Researcher: The target is a Brassica reverse transcriptase zinc-binding domain-containing protein, possibly just one domain of it: MCLLCNSTSESRDHLYFDCPFSWGIWSVLASRCDLNPERDWSRVMNQLLGLNHGSPKGHLTILCWQACLYWVWSERNARLHRDVFRSSDALICRIDRQIRDKILSFRETNPTVSSVMMLQWLP

The starting binder is a nanobody, numbered sequentially along its chain: QVQLQESGGGLVQAGGSLRLSCAASGRTIDLIMIGWFRQAPGKEREFVAAVMMFFGGTYNADSVKGRFTISRDNAKNTVSLQMNSLKPEDTAVYYCAAGLGIGIDESEYDYWGQGTQVTVSS

Modelled complex:
């Protein structure tokens, strides 16, 4: 049983793509990167491989992808081991803060990249 | 083309420490996740630890939690595994691996190093 949605058996494809909890997070993050997200592991891998990771938008997209993977897995484990629950909105807010902090960390070494990533990220 | 080179293996007494390093080269997209796996004689290869190279999050297997720390060198594509409080059951060949995936399933890693032997004597 998936610990995030409580409705389907847990698998990699379900945990990250079919589960409404996880999809809700990824779809929000991807839209802020101007990516039309796929809902299948192979298709998402193809989207990421097609990015120019050296560009600010490509870098931002991979950063958001990894943030999503990390916090979905972290929430699943928190529910399994510690009986601690966070909403998808709470996770999105935490991810938003971490992405902003990461973009700002480039400000001194790569001010142009930092500015472009922040313009892309802000609503 | 990705190349992974492990170093730092060796013989150490129980309770001791070792630091493994993995030097990685290749396209950044192929090096998004870097991790360590290990295989003891006659056993299946098992996950040890991994780091997300962009986000910076880390994963650790329960069997090494609190004893092993994975970290990255910000200036290089180098990932280290600090192994403290070593036990004889930590004896294995340790492999560095790279891929795109979740970080704990070896099928998520497309590139593998040759491995470095760690032997913990009692």

Modeller: Every structure and binding effect here is computed, not measured.

Researcher: The first step gives the binder lysine in place of Arg27, tyrosine in place of Ile29 and isoleucine in place of Asp30, all in CDR1, plus proline in place of Ile102 in CDR3. On the target, Ile29 touches Leu49, and Ile102 touches Tyr16 and Trp41; the others have no stable contact. Is the interaction likely to be reinforced?

Modeller: Yes, likely reinforced, and this becomes the incumbent. The pose shifts. Lys27 and Ile30 meet the target's Leu49, Tyr29 lies against His53 and Ile62 with its backbone hydrogen-bonded to Gln66, and Pro102 rests on Tyr16, Leu69 and Trp73. The binder's Asp110 also gains a salt bridge to Arg12. Broader hydrophobic coverage may help, but no substitution can take the credit alone.

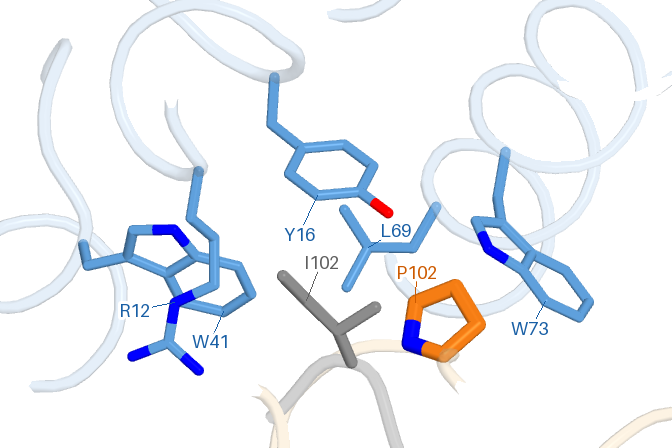
Proline in place of Ile102 near the target's Tyr16, Leu69 and Trp73, with the old side chain gray, the new orange and target residues blue. These views use one predicted model apiece and draw its polar contacts as dashes; a bond that most other predictions lack is treated as absent in the text.

Researcher: Next come leucine in place of Phe55 in CDR2, methionine in place of Gly101, arginine in place of Pro102 and proline in place of Gly103. Phe55 touches the target's Ala67 and Gln98, while the glycines flanking Pro102 graze Trp41, Leu69 and Trp73. Is this likely to strengthen binding?

Modeller: No, it probably weakens it greatly, and no reliable pose emerges. Replacing both glycines and the proline could distort CDR3, though the individual effects are unknown.

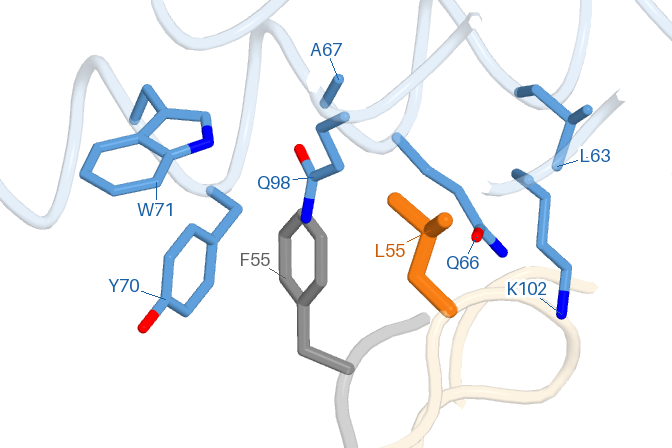
Leucine in place of Phe55, near the target's Ala67 and Gln98.

Researcher: Explain what tyrosine in place of Phe55, the ring against the target's Ala67 and Gln98, does to binding.

Modeller: It leaves predicted binding about unchanged, so Phe55 stays. Tyr55 contacts and hydrogen-bonds to the target's Tyr70 instead, apparently an even trade.

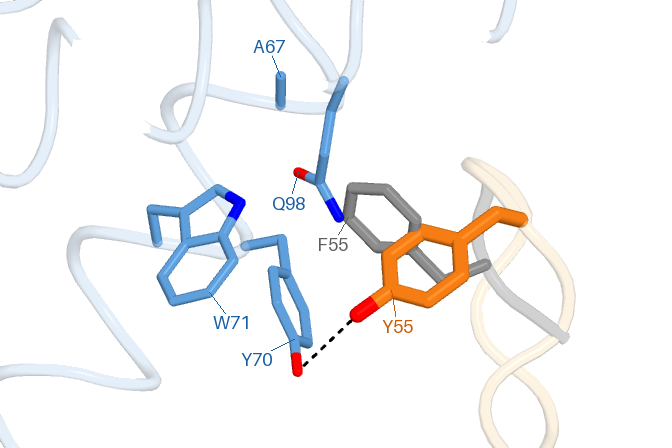
Tyrosine in place of Phe55, with the target's Ala67, Tyr70 and Gln98.

Researcher: Take tryptophan in place of Tyr29, phenylalanine in place of Tyr59, threonine in place of Pro102 and glycine in place of Asp110. The old residues engage the target around His53, Trp73, Tyr16 and Arg12, respectively. Does this variant outperform the incumbent?

Modeller: No, it is predicted to underperform badly, with no dependable placement. Glycine cannot form the salt bridge, and tryptophan may crowd its site, but either explanation is conjecture.

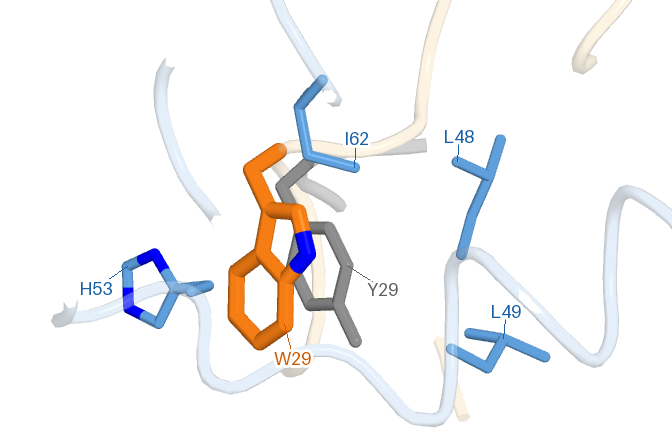
Tryptophan in place of Tyr29, near the target's His53 and Ile62.

Researcher: Ile32 in CDR1 sits against the target's Gln66 and Leu69. Tell me whether glutamine in place of it improves affinity.

Modeller: No, predicted affinity is steady, and the incumbent stands. Gln32 still touches Gln66 and hydrogen-bonds to its backbone, perhaps compensating for the lost Leu69 contact.

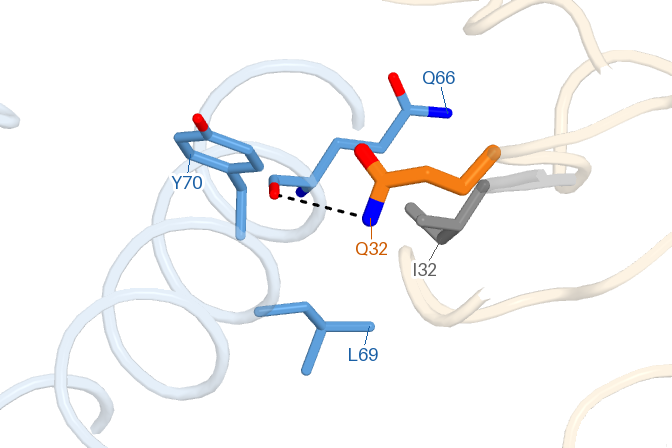
Glutamine in place of Ile32, beside the target's Gln66 and Leu69.

Researcher: Asp110 in CDR3 pairs with the target's Arg12. Does glutamate in place of it tend to improve or spoil binding?

Modeller: It tends to spoil predicted binding, so aspartate remains. The salt bridge survives, so the contacts don't explain the decline. The longer side chain may cost more to hold still.

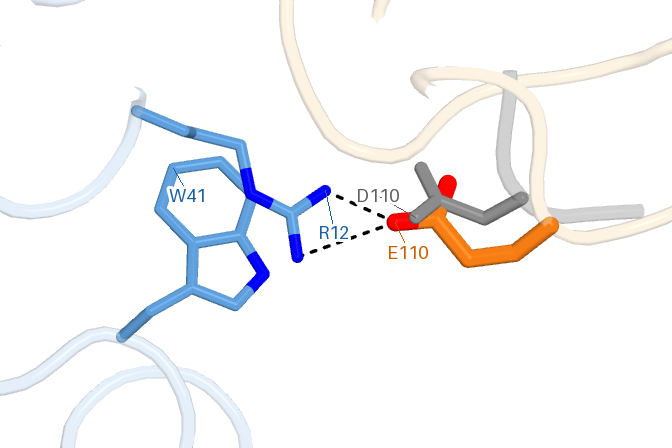
Glutamate in place of Asp110, near the target's Arg12.

Researcher: Now consider leucine in place of Tyr29, serine in place of Ile30, glutamate in place of Met33 and isoleucine in place of Pro102. Tyr29 and Ile30 cover the target's His53, Ile62 and Leu49, while Met33 and Pro102 share Trp73. Is the interaction likely to be reinforced?

Modeller: No, likely severely undermined, with no credible pose. Putting polar or charged groups against leucine and tryptophan could be costly, although the other substitutions may contribute.

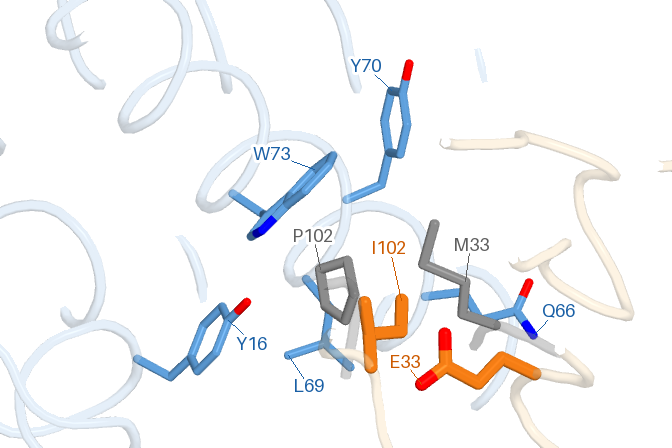
Isoleucine in place of Pro102 and glutamate in place of Met33, near the target's Tyr16, Leu69 and Trp73.

Researcher: Is glycine in place of Tyr29, whose ring meets the target's His53 and Ile62, likely to strengthen binding?

Modeller: No, it probably weakens it sharply; the binder no longer settles convincingly. This substitution stands alone, so position 29 matters. Glycine removes the ring and presumably loosens CDR1 too.

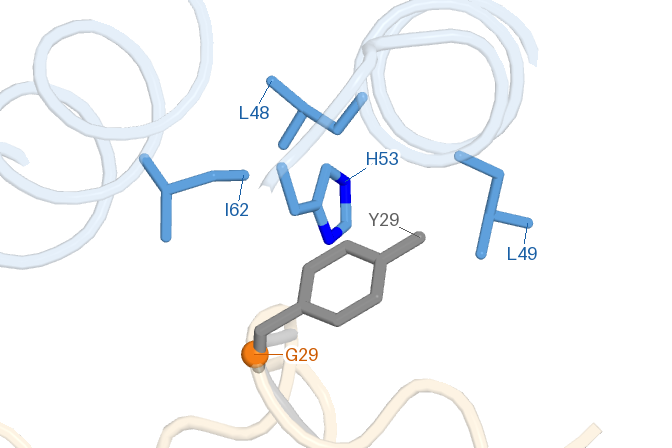
Glycine in place of Tyr29, near the target's Leu49, His53 and Ile62.

Researcher: Explain what arginine in place of Lys27, leucine in place of both Tyr29 and Phe54, and proline in place of Gly57 do together. On the target, Lys27 touches Leu49, Tyr29 touches His53, Ile62 and Gln66, and Phe54 in CDR2 touches Leu63, Gln66 and Ala67. Gly57 has no lasting partner.

Modeller: They greatly impair predicted binding. Arg27 only brushes Leu49, and Leu29 retains just His53. Leu54 loses Ala67 but gains a backbone hydrogen bond to the target's Lys102, while Pro57 reaches Tyr70. Thinner CDR1 contact is a plausible cause, though not an isolated one.

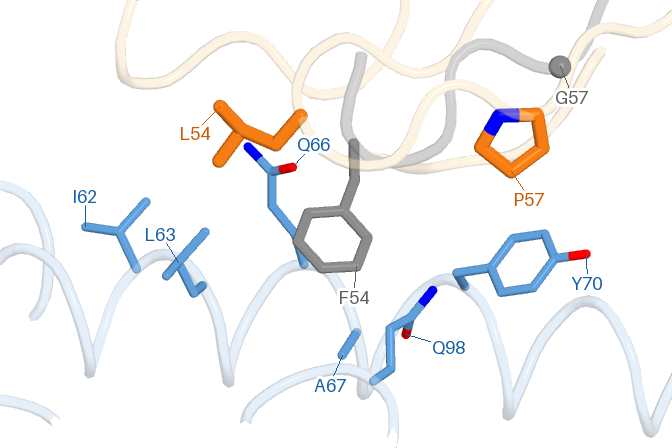
Leucine in place of Phe54 and proline in place of Gly57, near the target's Leu63, Gln66 and Tyr70.

Researcher: Leu100 in CDR3 rests on the target's Trp41 and Met45. Does the variant with isoleucine in place of it outperform the incumbent?

Modeller: No, they are predicted to perform alike, so leucine stays. Ile100 keeps those contacts and adds Arg12. Either hydrophobic shape seems to suit this patch.

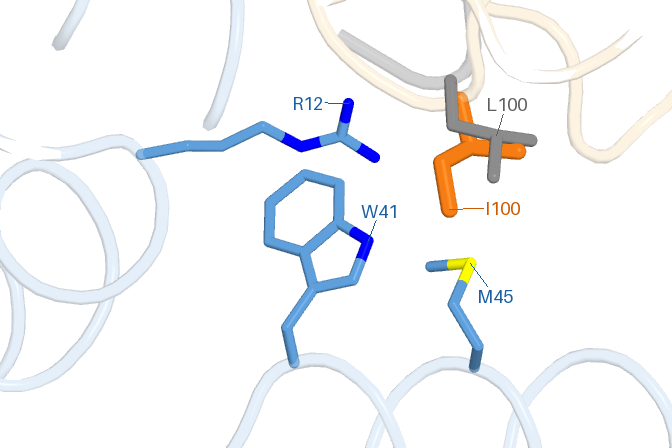
Isoleucine in place of Leu100, with the target's Arg12, Trp41 and Met45.

Researcher: Tell me whether phenylalanine in place of Ile32, which touches the target's Gln66 and Leu69, improves affinity.

Modeller: Yes, predicted affinity improves, making this the incumbent. Phe32 keeps those partners and reaches Tyr70, while the binder's Phe54 gains contact with Ile62. The broad ring probably covers this helix face more fully than isoleucine or glutamine.

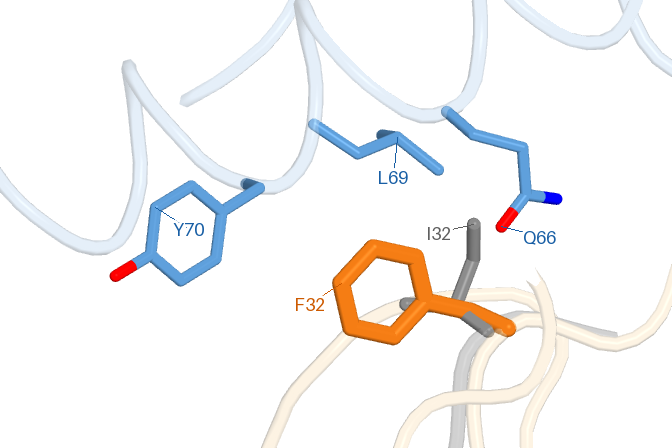
Phenylalanine in place of Ile32, with the target's Gln66, Leu69 and Tyr70.

Researcher: Consider valine in place of Ile30, aspartate in place of Phe32, histidine in place of Phe54 and arginine in place of Pro102. The old residues cover the target around Leu49, Leu69, Leu63 and Trp73, respectively. Does this tend to improve or spoil binding?

Modeller: It tends to spoil predicted binding severely, leaving no trustworthy pose. Burying charges at binder positions 32 and 102, both beside the target's Leu69, may be responsible, but neither is tested alone.

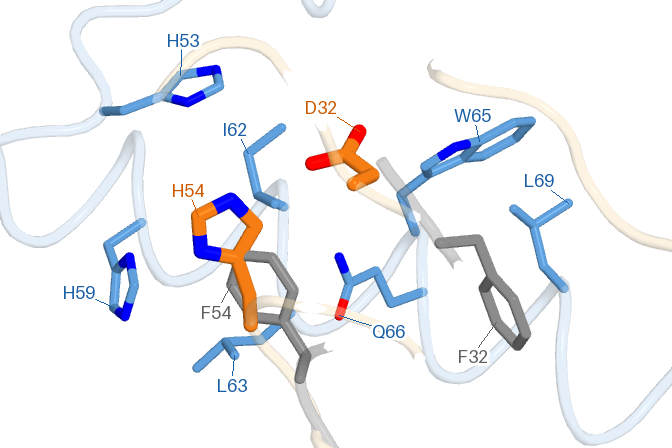
Histidine in place of Phe54 and aspartate in place of Phe32, near the target's Leu63, Gln66 and Leu69.

Researcher: Phe54 lies against the target's Ile62, Leu63 and Gln66, with its backbone hydrogen-bonded to Lys102. Is the interaction likely to be reinforced by asparagine in place of it?

Modeller: Yes, likely reinforced, and Asn54 joins the incumbent. It keeps Leu63 and the backbone bond, and hydrogen-bonds to Gln66. That amide pairing seems to outweigh losing Ile62 and, elsewhere, the contact between the binder's Lys27 and Leu49.

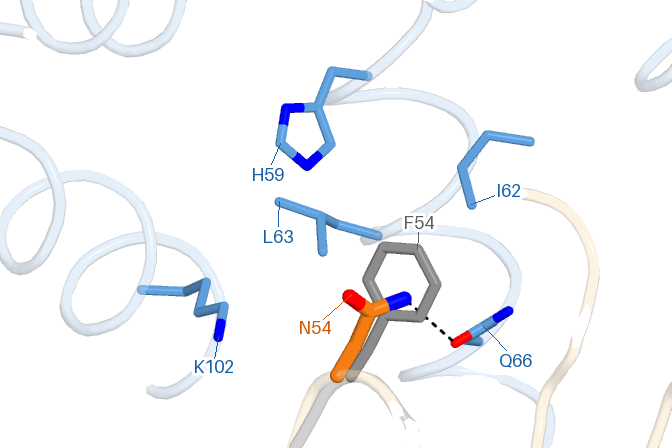
Asparagine in place of Phe54, with the target's Leu63, Gln66 and Lys102.

Researcher: Leu31 in CDR1 hydrogen-bonds through its backbone to the target's Gln66. Is glycine in place of it likely to strengthen binding?

Modeller: No, it probably weakens it drastically, with no reliable pose. Glycine could make the same backbone bond, so that contact alone doesn't explain it. Leucine may hold the loop in shape.

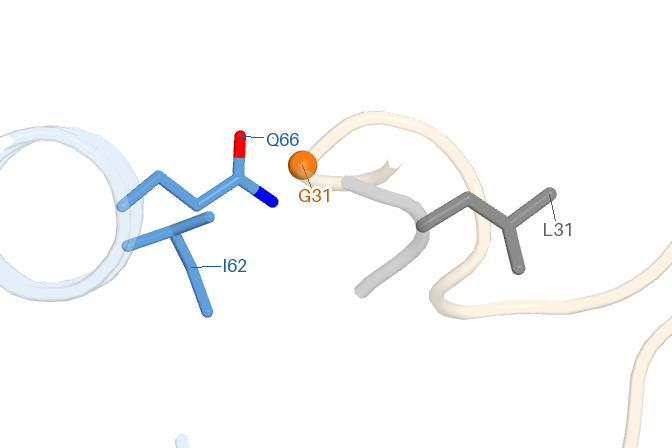
Glycine in place of Leu31, overlaid on the incumbent's pose near the target's Ile62 and Gln66.

Researcher: Explain what tyrosine in place of Phe32, which spans the target's Gln66, Leu69 and Tyr70, does to binding.

Modeller: It leaves predicted binding about unchanged, so Phe32 stays. Tyr32 retains only Gln66, and the binder's Met52 loses Tyr70. Meanwhile, Lys27 regains the target's Leu49 and Tyr29 hydrogen-bonds to that residue's backbone, perhaps balancing the losses.

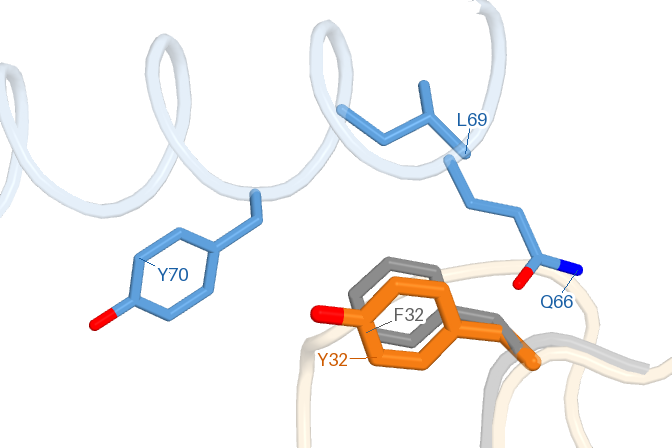
Tyrosine in place of Phe32, with the target's Gln66, Leu69 and Tyr70.

Researcher: Which design is best overall?

Modeller: The one carrying Lys27, Tyr29, Ile30, Phe32, Asn54 and Pro102. It is predicted to bind far better than the start, with a confidently modelled interface: QVQLQESGGGLVQAGGSLRLSCAASGKTYILFMIGWFRQAPGKEREFVAAVMMNFGGTYNADSVKGRFTISRDNAKNTVSLQMNSLKPEDTAVYYCAAGLGPGIDESEYDYWGQGTQVTVSS

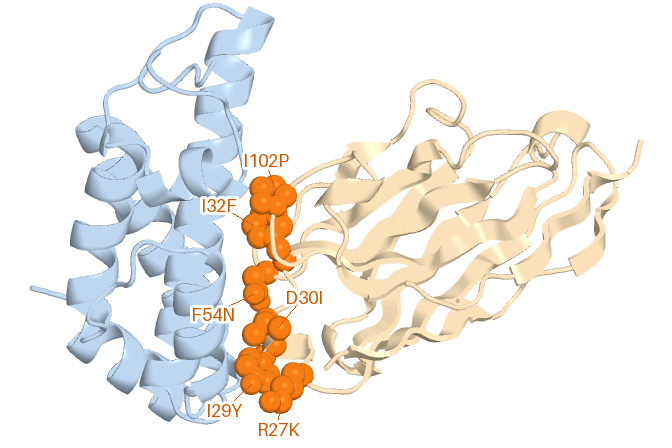
The final complex, with the target pale blue, the binder pale orange and side chains that differ from the start as orange spheres.

Researcher: What does this target want from a binder?

Modeller: The predictions favor hydrophobic coverage of its helices, with polar partners for Gln66, Lys102 and Arg12. In CDR1, that means Tyr29 against the target's His53 and Ile62, Ile30 on Leu49, Leu31 bonding through its backbone to Gln66, and an aromatic ring at 32. In CDR2, they favor a small amide at 54 beside Gln66 and phenylalanine or tyrosine at 55, with Met52 and Tyr59 covering the target's Tyr70 and Trp73. In CDR3, leucine or isoleucine serves at 100, the best design keeps Pro102 among the target's Tyr16, Leu69 and Trp73, and Asp110 pairs with Arg12.

They argue against glycine at binder positions 29 or 31 and glutamate at 110. Charges at 32, 33 or 102 also look risky, though that evidence comes only from combined substitutions.